# Designing a minibinder for ribonuclease P protein component 4

The target is an archaeal subunit of ribonuclease P, the enzyme that trims the 5′ ends of precursor tRNAs. Its site is a mostly helical surface mixing charged, aromatic and aliphatic side chains, which a 75-residue minibinder meets with helices 1 and 3.

Target sequence: MKSLSNTKKALERIEYLFDQAKQNFKDNKELSSRYVQMVRKIAMKYKVRLNKDQKMSFCKNCNSYLMKGTNSTVRIHNKMIVLRCNKCGFVRKFGLSKSFNTK

Starting binder: MSKEELYDLVIDLFIKLEKALNSGSDKAKEILKEFRDEFKEIFKENGGDSDEEAEEFFDEMLDSLEKKANFTEIQ

Computed backbone of the complex, before any changes:
């Protein structure tokens, strides 16, 4: 089915682009952000849901790729994961339920 | 072709090229060099009013693949 094939291809593109964003994070932050923007566009176009780890890898406000401990702060507060983008200050909260199951 | 369709095609080609490089294919370097030459032509013919940002984006992706190809050859 072409819709299933399109979803698989979209997931491959997203994984590749996130890897490129990570590789360029230190040397070219602007290019890294362009990769993040493309990931978001592809996810919207093909209605692909990003998992929690992927959602925590970028700032939804400024599109920066987020490396934990470098340009983002992650802490637990009131049974929530609190992710802060250190560039723009945007804060995003996630529940603890599924992301901490190791499998 | 639309800019969005061009992006999808180019990304898919990069994924295929990276897989070929990872498998140690000697042809991958030749394909990558030919693709860079053709990419500039295709992009100019399909580029819109704001294509310089897209050109920079894909040039950086090609540079990343070329670094991988050179690393494999040096090894």
């Amino acid at each position: 089915m072409k819709s299933l094939s399109n979803t698989k291809k979209a997931l491959e593109r997203i994984e590749y682009l996130f890897d490129q964003a990570k590789q360029n994070f230190k040397d070219n932050k602007e290019l890294s952000s362009r990769y993040v923007q493309m990931v978001r566009k592809i996810a919207m176009k093909y209605k692909v849901r990003l998992n929690k780890d992927q959602k925590m890898s970028f700032c939804k406000n400024c599109n920066s790729y987020l490396m934990k401990g470098t340009n983002s702060t992650v802490r637990i507060h009131n049974k929530m994961i609190v992710l802060r983008c250190n560039k723009c200050g945007f804060v995003r909260k996630f529940g603890l339920s599924k992301s901490f199951n190791t499998k | 072709m639309s800019k969005e369709e061009l992006y999808d095609l180019v990304i898919d080609l990069f994924i295929k090229l990276e897989k070929a490089l990872n498998s140690g294919s000697d042809k991958a370097k030749e394909i990558l060099k030919e693709f860079r030459d053709e990419f500039k032509e295709i992009f100019k013919e399909n580029g819109g009013d704001s294509d310089e940002e897209a050109e920079e984006f894909f040039d950086e992706m090609l540079d990343s693949l070329e670094k991988k190809a050179n690393f494999t050859e040096i090894q």

None of these binders has been made or assayed, so all structures and binding effects are predictions. Each mutant is built from, and compared with, the working design, meaning the best binder so far.

## p.Phe14Lys

Phe14, in binder helix 1, packs against target Tyr16. Is the binder predicted to be worse after p.Phe14Lys?

Yes, it is. The model cannot place the mutant reliably, perhaps because a flexible, charged chain is a poor partner for the tyrosine ring.

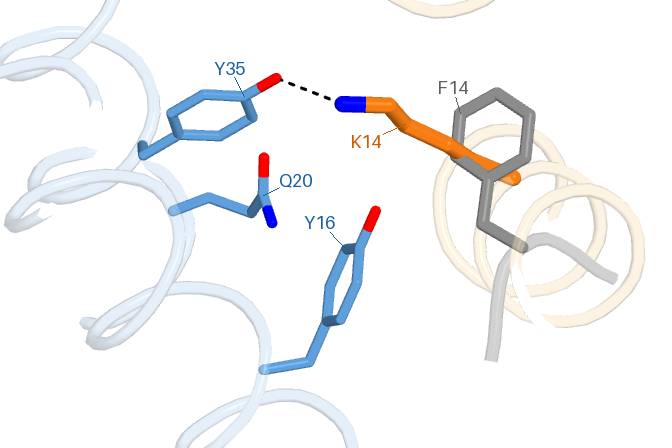
Close-up of p.Phe14Lys with target Tyr16, Gln20 and Tyr35, showing the old side chain in gray, the new in orange and target residues in blue. The close-ups each come from a single predicted structure, whose polar contacts are dashed; the discussion ignores those that don't recur across predictions.

## p.Glu18Met

Binder Glu18 also rests on target Tyr16 and lies near the like charge of target Asp19. How does p.Glu18Met compare with the working design?

It is predicted to bind more weakly, and its position is uncertain. Removing a possible repulsion is apparently not enough, and the contacts do not explain the loss.

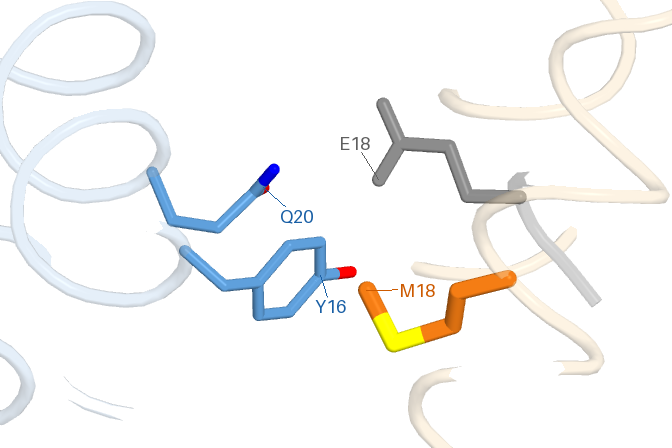
p.Glu18Met laid onto the earlier pose, with target Tyr16 and Gln20.

## p.Glu56Tyr

Glu56, in binder helix 3, only grazes target Arg34. Does predicted binding survive p.Glu56Tyr intact?

No, it weakens, and no dependable binding mode emerges. An acid may suit the arginine's neighborhood better than a bulky, neutral ring.

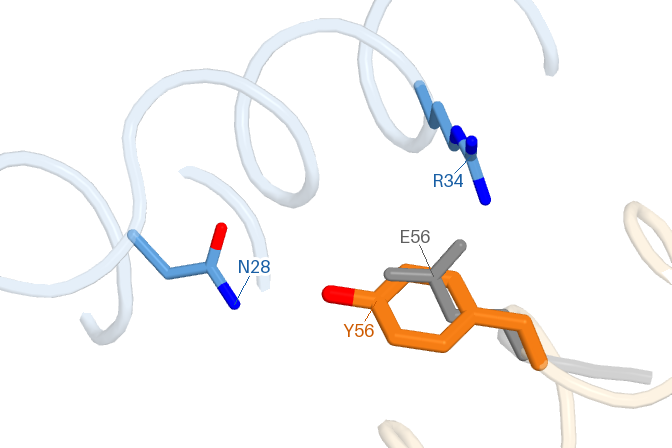
p.Glu56Tyr with target Asn28 and Arg34.

## p.Phe14Gln

The binder's Phe14 ring lies against target Tyr16. What is the predicted effect of p.Phe14Gln on binding?

Negative. The placement is again unreliable. Since neutral glutamine fares poorly too, the lost ring is a likelier cause than lysine's charge alone.

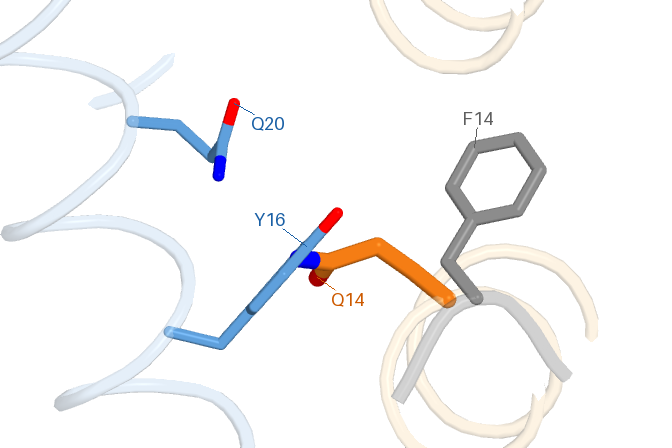
p.Phe14Gln laid onto the earlier pose, with target Tyr16 and Gln20.

## p.Asp8Glu

Asp8, in binder helix 1, packs on target Arg13, forms salt bridges with Arg13 and Lys45, and hydrogen-bonds to Tyr46. Would one expect p.Asp8Glu to bind less well?

No, far better binding is expected, and this mutant becomes the working design. Glu8 keeps those contacts and also packs on Tyr46. Binder Phe57 trades target Leu31 for Leu17 and gains a backbone hydrogen bond with Tyr35, while binder Met61 reaches target Gln20. The extra methylene probably lets the acid meet its partners while helix 3 settles more snugly.

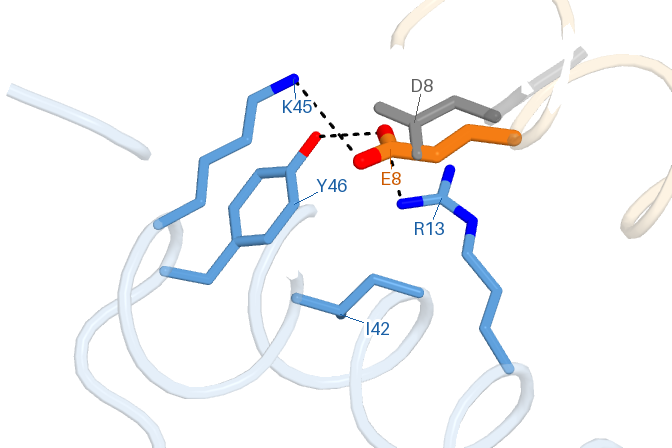
p.Asp8Glu with target Arg13, Ile42, Lys45 and Tyr46.

## p.Tyr7Lys

Tyr7, in binder helix 1, covers target Met38. Does p.Tyr7Lys strengthen or weaken the modelled complex?

It weakens it greatly, leaving no trustworthy arrangement. Lysine likely gives methionine poorer nonpolar cover and brings positive charge to an already basic surface.

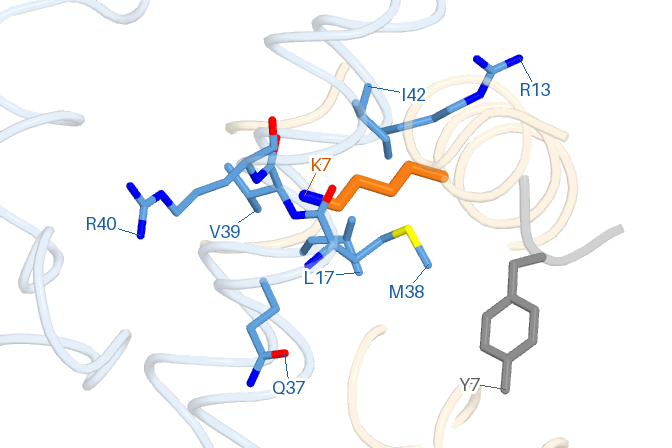
p.Tyr7Lys laid onto the earlier pose, with target residues including Arg13, Leu17, Met38 and Ile42.

## p.Phe57Leu

Phe57, in binder helix 3, packs among target Leu17, Arg34, Tyr35 and Met38, with a backbone hydrogen bond to Tyr35. Is predicted binding worse after p.Phe57Leu?

Yes, much worse. Leu57 retains most of these contacts but touches Leu31 instead of Leu17, and a new salt bridge from binder Glu4 to target Lys45 does not compensate. Leucine seems too small to fill the space.

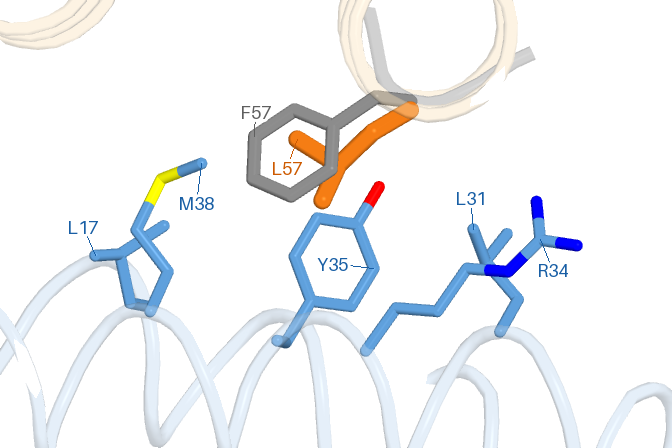
p.Phe57Leu with target Leu17, Leu31, Arg34, Tyr35 and Met38.

## p.Ile11Tyr

Ile11, in binder helix 1, nestles against target Arg13 and Leu17. How does p.Ile11Tyr bind relative to the working design?

It is predicted to bind far more weakly, and where it sits is unclear. A large ring with a polar tip may crowd a spot that fits a compact hydrocarbon.

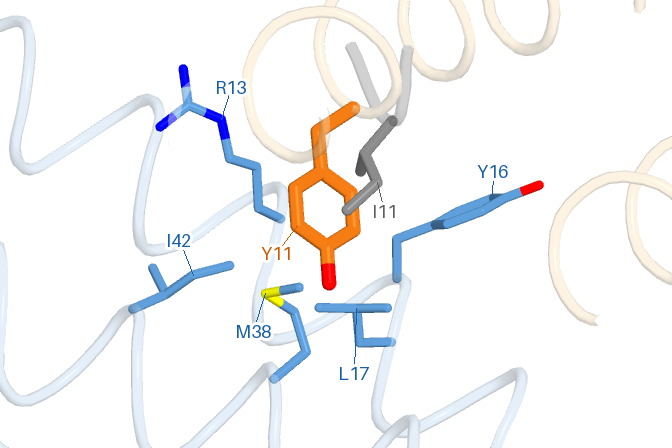
p.Ile11Tyr laid onto the earlier pose, with target Arg13, Tyr16, Leu17, Met38 and Ile42.

## p.Glu53Asp

Glu53, in binder helix 3, makes a backbone hydrogen bond with target Arg34. Does computed binding survive p.Glu53Asp intact?

Yes, it stays about the same, and the working design keeps glutamate. Asp53 preserves the bond, and binder Glu8 additionally packs on target Ile42. A contact involving backbone plausibly depends little on side-chain length.

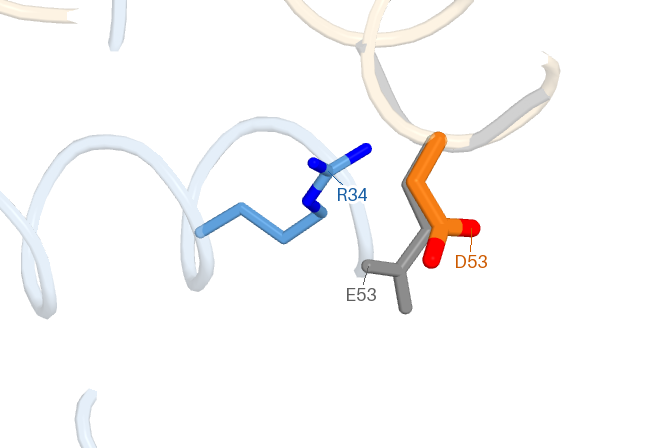
p.Glu53Asp with target Arg34.

## p.Glu5Pro

Glu5, early in binder helix 1, just brushes target Lys45. What does p.Glu5Pro do to predicted binding?

The effect is strongly negative, with no convincing placement. So slight a contact hardly explains this. Proline may distort the helix that presents Tyr7 and Glu8, or the lost negative charge may matter.

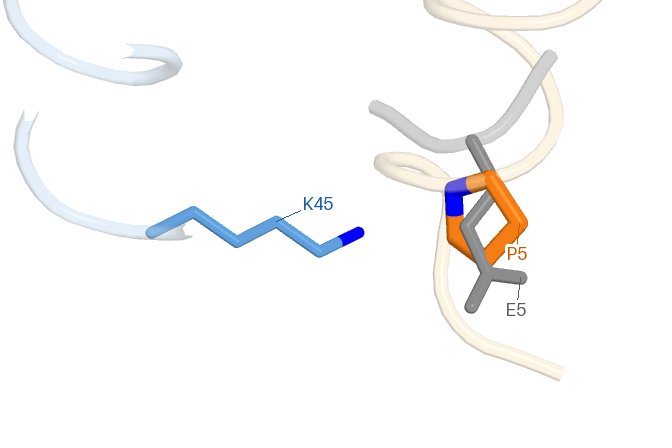
p.Glu5Pro with target Lys45.

## p.Ile15Met

Ile15, in binder helix 1, packs against target Glu12, Arg13 and Tyr16. Should p.Ile15Met be expected to bind less well?

Yes, much weaker binding is expected. Met15 touches the same residues, and binder Glu18 gains hydrogen bonds to target Tyr16 and Gln20. However, salt bridges from binder Lys19 to target Glu12 and from binder Glu56 to target Arg34 disappear, and binder Phe57 slips from target Leu17 to Leu31. Isoleucine's stiff, branched shape may hold the helices in better register.

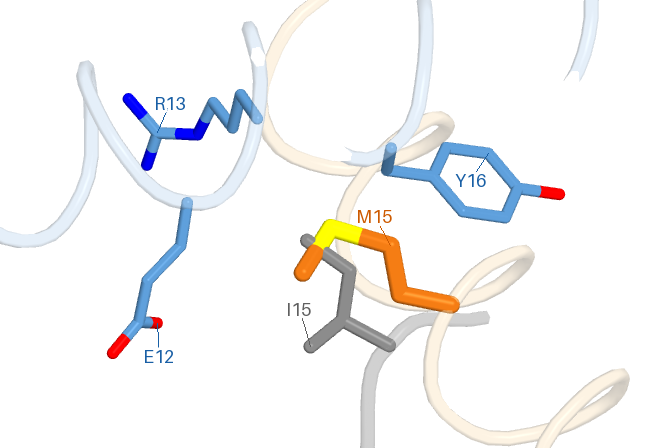
p.Ile15Met with target Glu12, Arg13 and Tyr16.

## p.Phe57Tyr

Binder Phe57 sits among target Leu17, Arg34, Tyr35 and Met38. Does p.Phe57Tyr strengthen or weaken the predicted complex?

It weakens it sharply, and the model finds no reliable fit. The added hydroxyl may lack room or a polar partner. Together with the leucine result, this suggests that both size and nonpolar character matter.

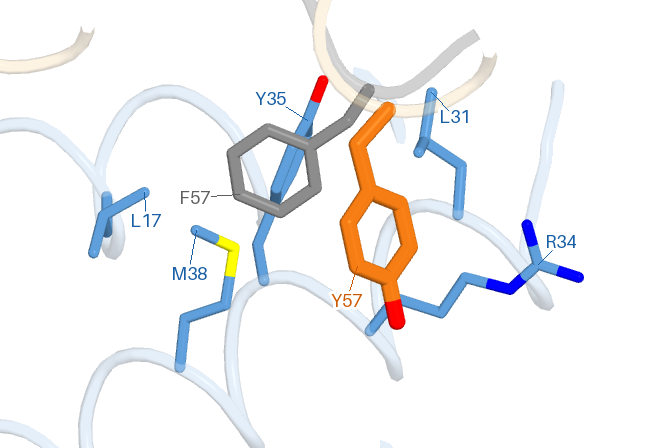
p.Phe57Tyr with target Leu17, Leu31, Arg34, Tyr35 and Met38.

## p.Glu8Lys

Binder Glu8 forms salt bridges with target Arg13 and Lys45, hydrogen-bonds to Tyr46, and packs on Arg13 and Tyr46. Is p.Glu8Lys predicted to be a worse binder?

Yes, far worse, and its placement is doubtful. Reversing the charge presumably turns attraction into repulsion, so a long side chain helps here only with suitable chemistry.

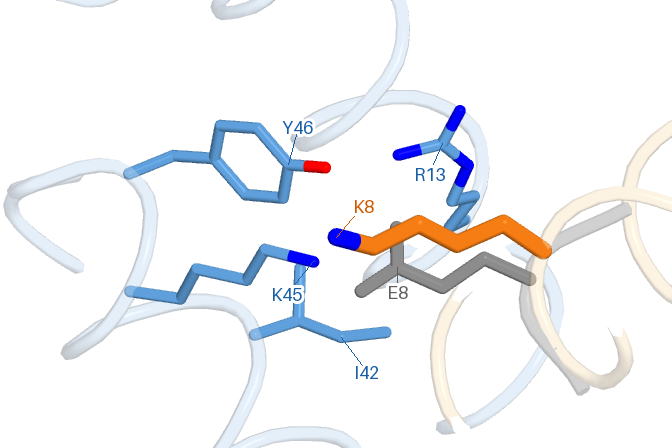
p.Glu8Lys laid onto the earlier pose, with target Arg13, Ile42, Lys45 and Tyr46.

## p.Glu60His

Glu60, in binder helix 3, leans on target Leu31. How does p.Glu60His compare with the working design?

It is predicted to bind more tightly and becomes the working design, which now carries p.Asp8Glu+p.Glu60His. His60 still packs on Leu31, while binder Glu56 loses its salt bridge to target Arg34. These contacts do not explain the gain, though a flat, largely neutral ring may suit leucine better than a carboxylate does.

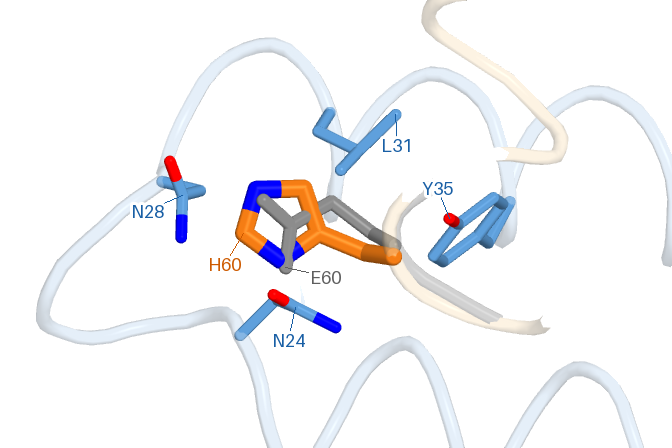
p.Glu60His with target Asn24, Asn28, Leu31 and Tyr35.

## p.Phe57Leu alongside His60

With His60 in place, binder Phe57 still contacts target Leu17, Arg34, Tyr35 and Met38. Does predicted binding survive p.Phe57Leu in this setting?

No, it falls steeply. Leu57 again exchanges Leu17 for Leu31, and the returning salt bridge from binder Glu56 to target Arg34 cannot offset the change. The repeat supports a need for phenylalanine's reach.

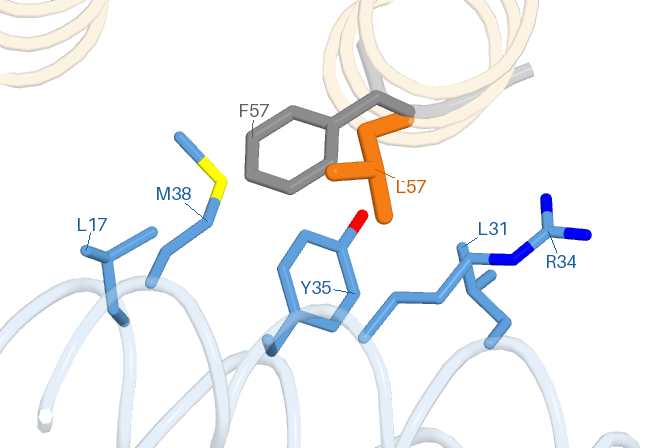
p.Phe57Leu with target Leu17, Leu31, Arg34, Tyr35 and Met38.

## p.His60Met

Binder His60 packs against target Leu31. What is the predicted effect of p.His60Met on binding?

Strongly negative. Met60 still touches Leu31, but binder Phe57 loses its packing on target Leu17 and its backbone hydrogen bond with Tyr35, and binder Met61 leaves target Tyr16. Glutamate, histidine and methionine all reach Leu31, so histidine's advantage may lie in how its shape seats helix 3.

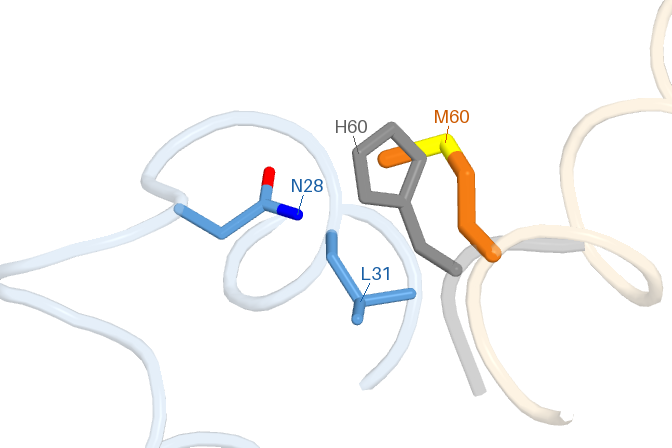
p.His60Met with the old binder laid onto the new pose, showing target Asn28 and Leu31.

## What this target wants from a binder

The best design is p.Asp8Glu+p.Glu60His. It is predicted to bind far better than the starting binder, with a confidently modelled interface.

Final binder: MSKEELYELVIDLFIKLEKALNSGSDKAKEILKEFRDEFKEIFKENGGDSDEEAEEFFDHMLDSLEKKANFTEIQ

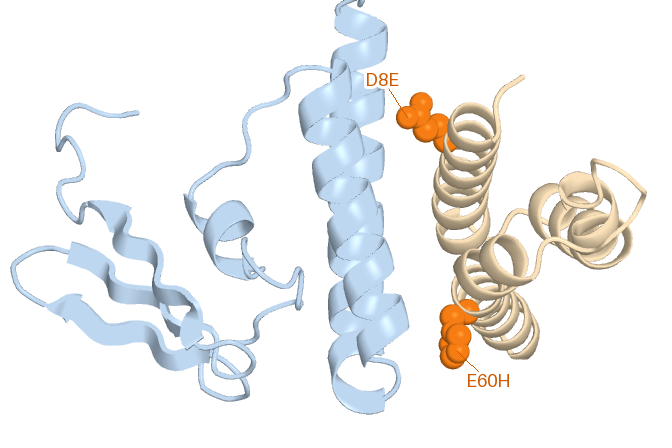
The final complex, with the target pale blue, the binder pale orange and side chains that differ from the start as orange spheres.

On binder helix 1, the predictions favor a long acid, Glu8, facing target Arg13, Lys45 and Tyr46. They also favor aromatic Tyr7 and Phe14 against target Met38 and Tyr16, and branched Ile11 and Ile15 beside target Arg13. Glu5 and Glu18 fare better than the single replacement tried for each.

On helix 3, they favor Phe57 reaching target Leu17 and His60 against target Leu31. Position 53 accepts either acid, and glutamate beats tyrosine at 56. Binder Asp12, Lys19 and Met61 also make contacts but remain untested.

The predictions argue against lysine at binder positions 7, 8 or 14, glutamine at 14, proline at 5, tyrosine at 11, leucine or tyrosine at 57, and methionine at 15, 18 or 60. Extra hydrophobicity or an added salt bridge does not guarantee better predicted binding, and preserving the fit of both helices appears to matter more.